A glycine, the one residue with no side chain, lies in the loop between two strands of the target, and the binder meets both the loop and the strands. The target is a carboxypeptidase regulatory-like domain-containing protein from Bordetella, possibly just one domain of it, and the design is a 91-residue minibinder. All structures and binding changes here come from computation, not experiment.

Target: MMKTIRFRRSLAAMLMFGAGLSVAYADMPPVQHQGPVTFVSGGVGQDESDSMKAAEKDYSLTLLFAQRQGTESVYTADVPVTITDSKGATVLQTTTKGPYLLVQLPPGSYKISSTYNGKEMVHQATVSKGSHSRAVFEWQ

Starting binder: MRVRIELELRYKNGIMIKEFDVDEDDLEESEDGDTRNYLFKAGGEEYVLAVFPEKEDPSKEGANLYLADNRDKPVASYPDSEKASVRIERI

This is the structural model for those sequences.
Amino acid sequence: MMKTIRFRRSLAAMLMFGAGLSVAYADMPPVQHQGPVTFVSGGVGQDESDSMKAAEKDYSLTLLFAQRQGTESVYTADVPVTITDSKGATVLQTTTKGPYLLVQLPPGSYKISSTYNGKEMVHQATVSKGSHSRAVFEWQ
Amino acid sequence: MRVRIELELRYKNGIMIKEFDVDEDDLEESEDGDTRNYLFKAGGEEYVLAVFPEKEDPSKEGANLYLADNRDKPVASYPDSEKASVRIERI
Repeated sequence: MMKTIRFRRSLAAMLMFGAGLSVAYADMPPVQHQGPVTFVSGGVGQDESDSMKAAEKDYSLTLLFAQRQGTESVYTADVPVTITDSKGATVLQTTTKGPYLLVQLPPGSYKISSTYNGKEMVHQATVSKGSHSRAVFEWQ
Repeated sequence: MRVRIELELRYKNGIMIKEFDVDEDDLEESEDGDTRNYLFKAGGEEYVLAVFPEKEDPSKEGANLYLADNRDKPVASYPDSEKASVRIERI
């Protein structure tokens, strides 16, 4: 009775409470991992957007997602993104939760495929030592 | 003094941006024909960034990033943009 109930409930409770409150920037979304790849998706609202902009320096790649509406571009979300390395292996596959996606990748060449409203858009990005790369996906 | 070198390439469907924070004393600019070159050090590497009009369609612009000791093969290549520009600003 004692070993089953305490261990599982404690682990679940700690994981749930740790997610949102320990972010180094006040309003950052949770840091996520997919294999060796660290990433953050978000930027909804002023405070979260400002925090993600401040965090860009800690990542090698920023992706921004927008849709053109008349003469303006409006930030968007719910974008499926696939990043593949130069060997064709998928290193990240996620759906965005806001207009910013921050990704830490080792130096190398990457293909970034993003889809919005059924339209796929592909950008190539190269991560170089000492650089930060940013790609803006803008759908018409 | 520290400066930021920002390469911006505009495409029909988006923008690619690459940034380096460098020591201004290590930054050299030059031209070779229609190609503008930027030599600098970042991340323990020495780079040359070349920005040029495309040969097949000079209304399009491209950029290549080279390691300074290997000018035969770029480490990054950005062909066929609608416009390529470089900004240098103090940080």

That glycine is the target's G130, covered by binder residues F20 and A42. The binder's second strand runs antiparallel to a target strand, with I15, I17 and E19 making backbone hydrogen bonds to the target's V136, R134 and H132. Every substitution below is in the binder.

## Y47→F

Introducing Y47→F sharply decreases predicted affinity. Y47 hydrogen-bonds to the backbone of the target's K129, and phenylalanine keeps the ring but lacks the hydroxyl. The variant cannot be placed reliably on the target, so its contacts are uncertain, but the hydroxyl probably helps anchor the loop.

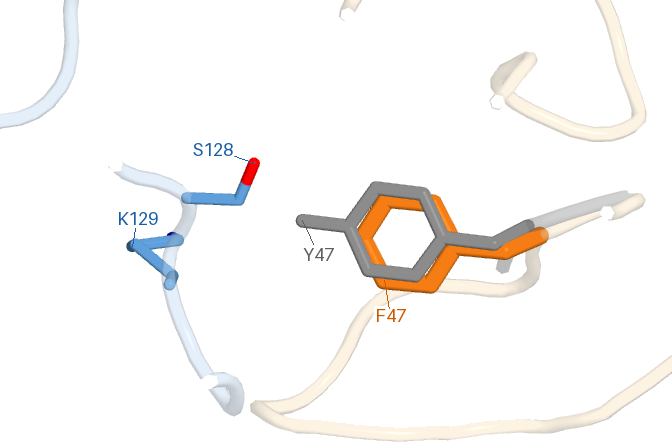
Y47→F near the target's S128 and K129, with the old side chain gray, the new one orange and target residues blue. Each close-up shows one of several predicted models, with close polar atoms joined by dashes; the text goes by what most predictions agree on, which may be fewer bonds.

## M16→W

After M16→W, modelled binding is weaker. Methionine lies against the target's H123, A125 and A135. Tryptophan keeps the alanines and reaches L61, S133 and R134, but leaves H123. The broader footprint brings no benefit, perhaps because the rigid ring fits poorly between the paired strands' side chains.

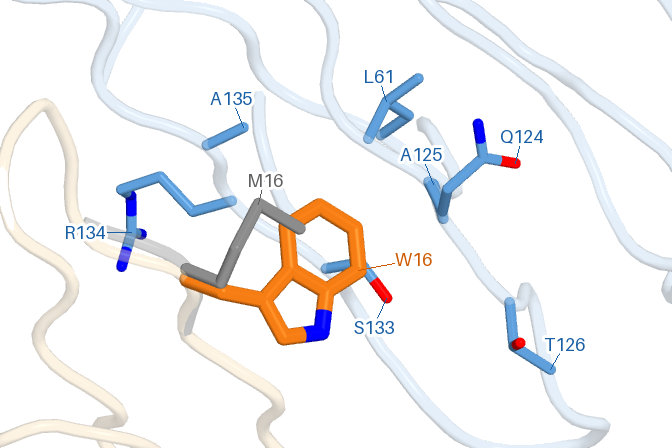
M16→W among target residues including L61, A125, S133, R134 and A135.

## G14→N

The G14→N variant is predicted to engage the target less strongly than the best design so far, still the starting one. Glycine only grazes the target's H123 and V136. Asparagine rests against H123 and hydrogen-bonds to it, while the binder's M16 loses touch with that histidine. The new bond may not repay crowding a neighbour or giving up glycine's backbone freedom.

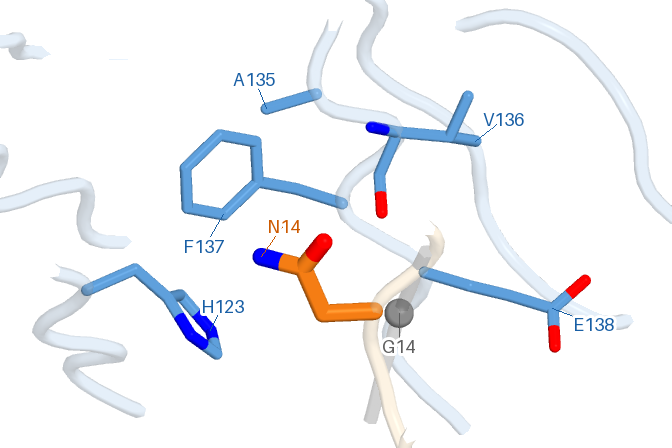
G14→N with the target's H123 and A135 through E138.

## I15→M

I15→M improves computed binding and is carried forward. Both residues make a backbone hydrogen bond to the target's V136 and lie against it, so the contacts do not explain the gain. An unbranched, flexible side chain may simply settle more comfortably on the valine.

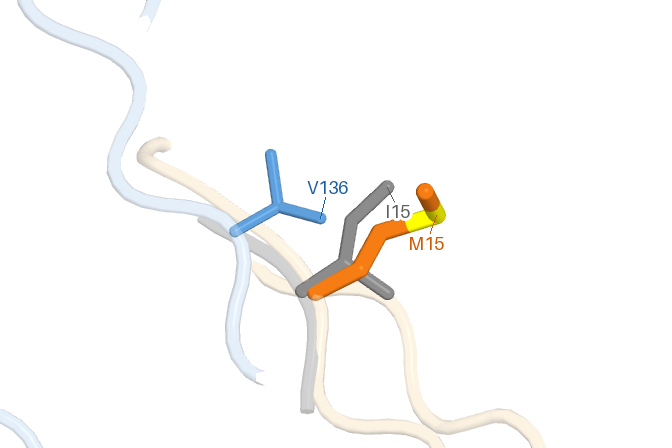
I15→M beside the target's V136.

## F20→R

F20→R makes the binder bind far worse in the prediction, leaving no trustworthy arrangement of the complex. Phenylalanine covers the target's G130 and S131, where the glycine exposes backbone that suits a flat ring. A flexible, charged arginine is probably a poor replacement for that surface.

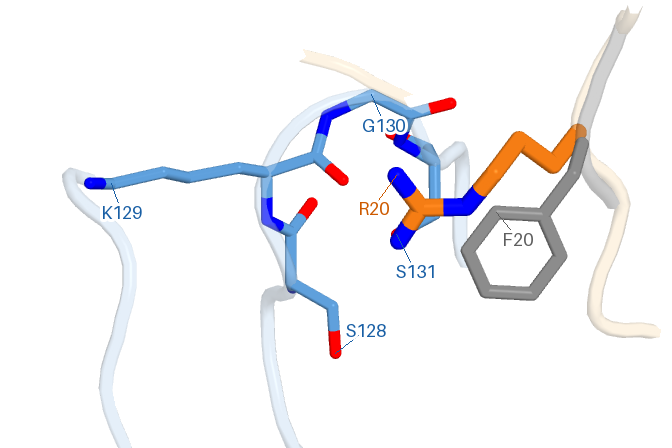
F20→R, with the variant laid onto the earlier design's pose, near the target's S128 through S131.

## K12→R

According to the model, K12→R probably leaves recognition of the target intact, and K12 stays. Either residue, in this binder loop, makes a backbone hydrogen bond to the target's Q140. Exchanging one long, positive side chain for another gives such a bond little reason to change.

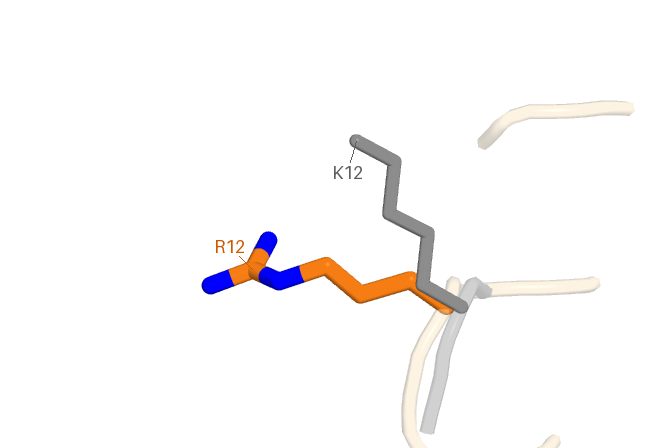
K12→R, with no target residue close enough to be drawn.

## F20→V

Introducing F20→V greatly lowers predicted affinity, and again the binder's placement becomes uncertain. Valine is nonpolar but short and branched, and presumably cannot span the target's G130 and S131. Taken with arginine, this suggests the position needs the ring's size and shape as well as its hydrophobicity.

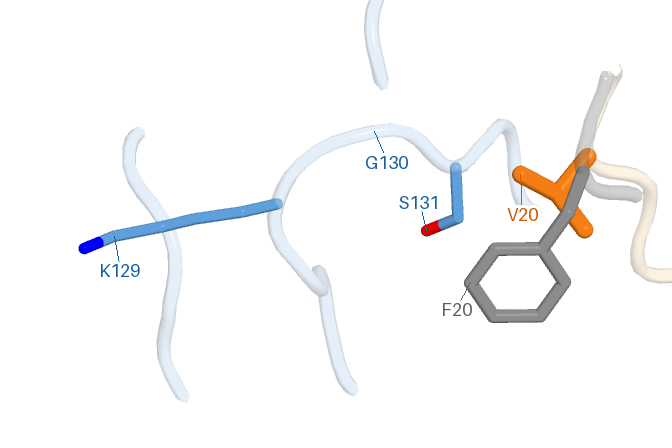
F20→V, with the variant laid onto the earlier design's pose, near the target's K129, G130 and S131.

## A42→K

With A42→K, computed binding falls steeply and no dependable pose emerges. The alanine's methyl group sits directly against the target's G130. Lysine probably lacks room there, and it would also bring a positive charge near the target's K129.

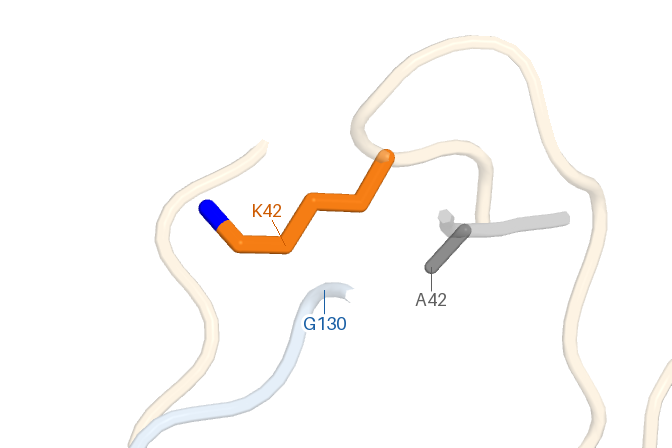
A42→K beside the target's G130.

## A76→L

The A76→L variant is expected to engage the target much less strongly than the best design so far. Leucine touches the target's T126 just as alanine does, and the binder's K18 even gains a hydrogen bond to the target's S131. The contacts leave the loss unexplained, though extra bulk may strain a close fit.

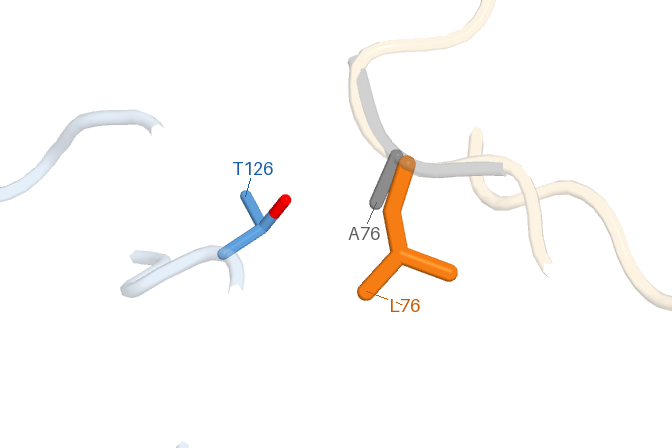
A76→L beside the target's T126.

## M16→D

M16→D strengthens predicted binding and joins I15→M in the best design so far. In the I15→M background, M16 rests on the target's A125 and A135. Aspartate trades these for close contact and a hydrogen bond with H123, while the binder's K18 stops leaning on the target's S131. A short hydrogen-bond acceptor seems to suit the histidine, and that pairing apparently outweighs the lost nonpolar contact.

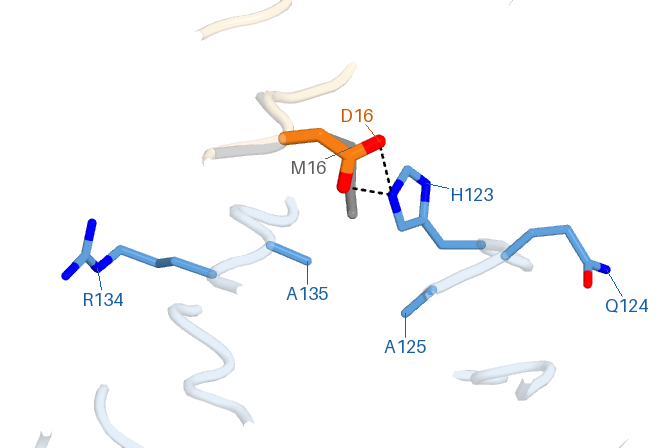
M16→D with the target's H123, Q124, A125, R134 and A135.

## D16→K

D16→K makes modelled binding far worse. Lysine still touches the target's H123, but hydrogen-bonds to the backbone of Q124 instead. Binder residues K18 and E19 gain contact with the target's S131 and H132, respectively, without rescuing it. Losing the bond to the histidine and reversing the charge near the target's R134 may both contribute.

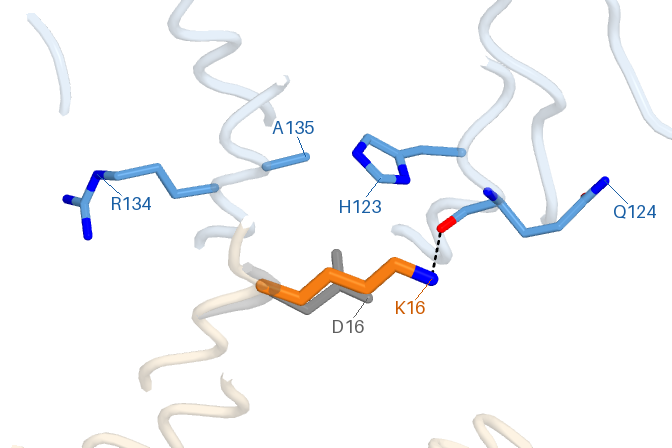
D16→K with the target's H123, Q124, R134 and A135.

## K18→N

In the model, K18→N probably impairs recognition severely. Lysine hydrogen-bonds to the target's S128, S133 and T126 backbone, whereas asparagine bonds only to S131. The binder also shifts: its Y11 and Y47 meet the target's H123 and S128, and its I17 loses side-chain contact with R134. The short amide may favor a poorer seating of the whole strand.

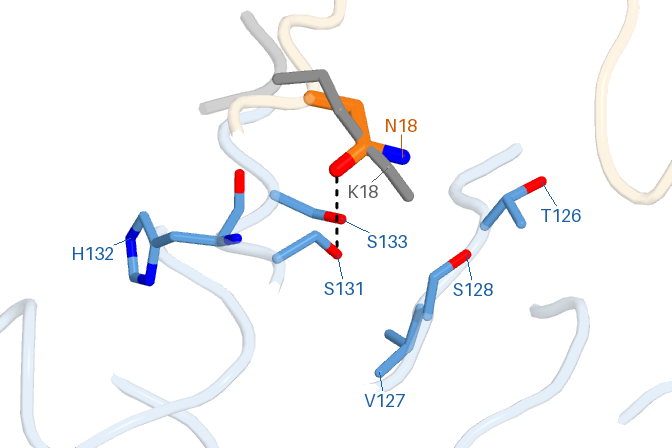
K18→N with the target's T126 through S128 and S131 through S133.

## K18→L

Introducing K18→L leaves predicted affinity about the same, so K18 is retained. Leucine gives up lysine's hydrogen bonds and only brushes the target's S131, H132 and S133, while the binder's A42 loses contact with G130. Those bonds therefore seem to bring little net gain, perhaps because lysine must shed water to form them. Their loss alone cannot explain the asparagine result.

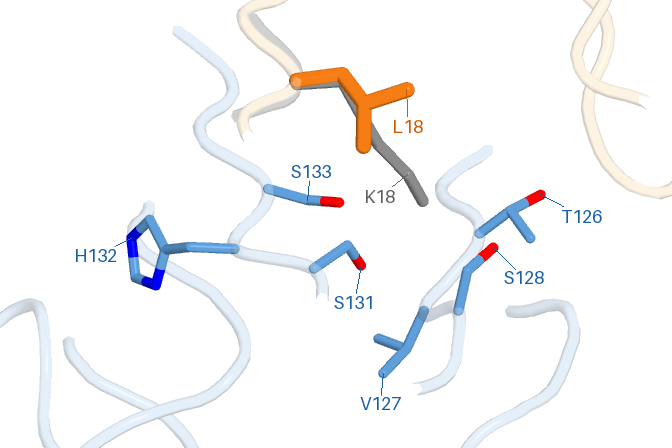
K18→L with the target's T126 through S128 and S131 through S133.

## Y78→F

After Y78→F, computed binding is essentially unchanged, and tyrosine stays. Neither residue makes lasting contact with the target. Elsewhere, the binder's K18 settles against the target's S131 and F20 slips off G130, with no evident net effect. Unlike the hydroxyl of Y47, this one has no steady target partner to lose.

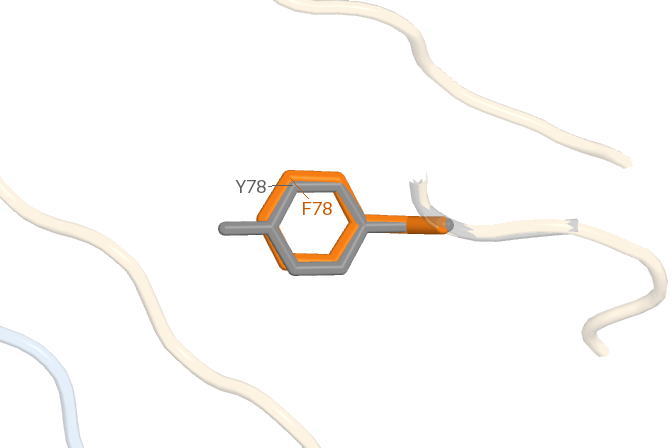
Y78→F, with the old binder laid onto the new pose and no target residue close enough to be drawn.

## K12→N

The K12→N variant is predicted to engage the target about as strongly as the best design so far, and is not adopted. Here lysine only skims the target's E138 and Q140, while asparagine makes a backbone hydrogen bond to Q140. As with arginine, side-chain identity seems to matter little at this edge.

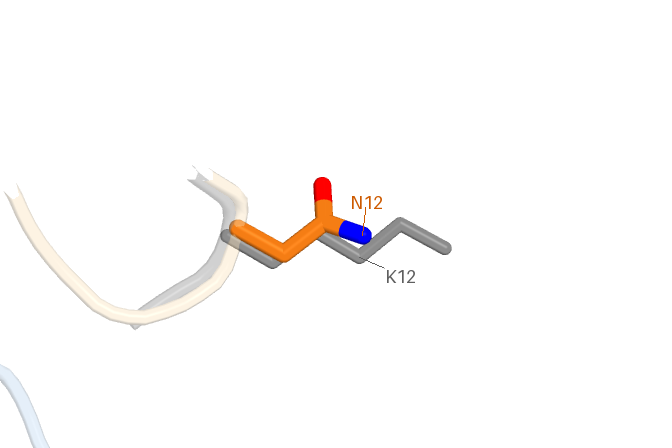
K12→N, with the old binder laid onto the new pose and no target residue close enough to be drawn.

## K18→H

K18→H weakens modelled binding. Histidine keeps the hydrogen bond to the target's S133 but loses those to T126 and S128. Since leucine manages without any of them, the likelier problem is a shorter polar group fitting awkwardly here, as with asparagine.

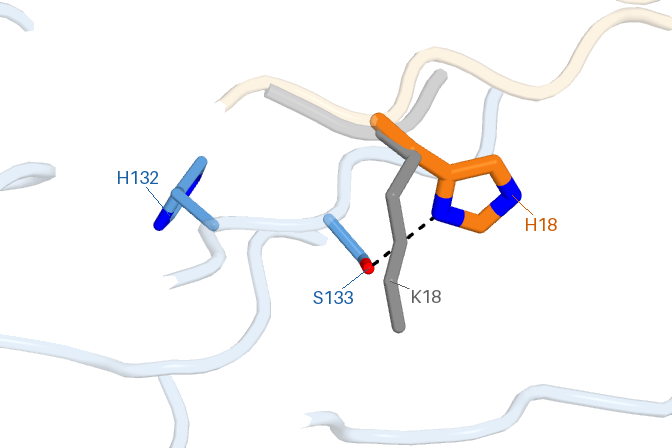
K18→H, with the old binder laid onto the new pose, near the target's H132 and S133.

## What the target wants

The best design overall carries I15→M/M16→D. It is predicted to bind far better than the start, with a confidently modelled interface.

Final binder: MRVRIELELRYKNGMDIKEFDVDEDDLEESEDGDTRNYLFKAGGEEYVLAVFPEKEDPSKEGANLYLADNRDKPVASYPDSEKASVRIERI

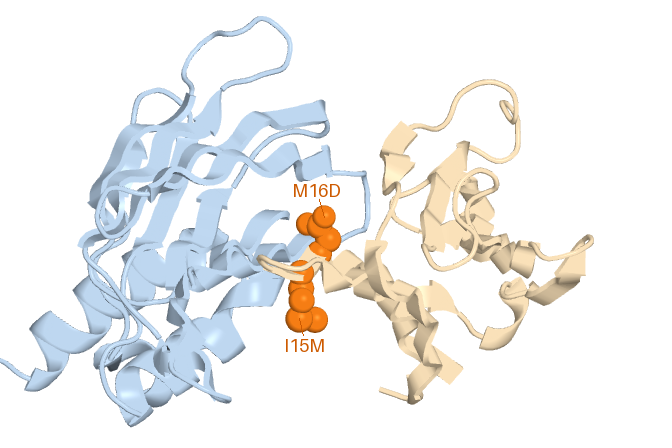
The whole final complex, with the target pale blue, the binder pale orange and the I15→M/M16→D side chains as orange spheres.

The predictions favor a binder strand whose N13, M15, I17 and E19 pair through the backbone with the target's E138, V136, R134 and H132. Salt bridges from the binder's E19 and E45 to the target's R134 and K129 accompany it, though neither is tested by substitution. Along that strand, they favor glycine over asparagine at 14, flexible methionine at 15, and a short, acidic side chain at 16 facing the target's H123, where tryptophan and lysine should be avoided. Position 18 accepts lysine or leucine, but fares worse with asparagine or histidine.

Around the target's loop, the predictions favor keeping the binder's F20 ring over G130 and S131, the Y47 hydroxyl on the K129 backbone, and small alanines at 42 and 76, against G130 and T126. Binder positions 12 and 78 tolerate the changes tried. Extra contacts alone do not reliably improve predicted binding, and the changes most clearly to avoid are removing that ring or hydroxyl and adding bulk where the alanines fit closely.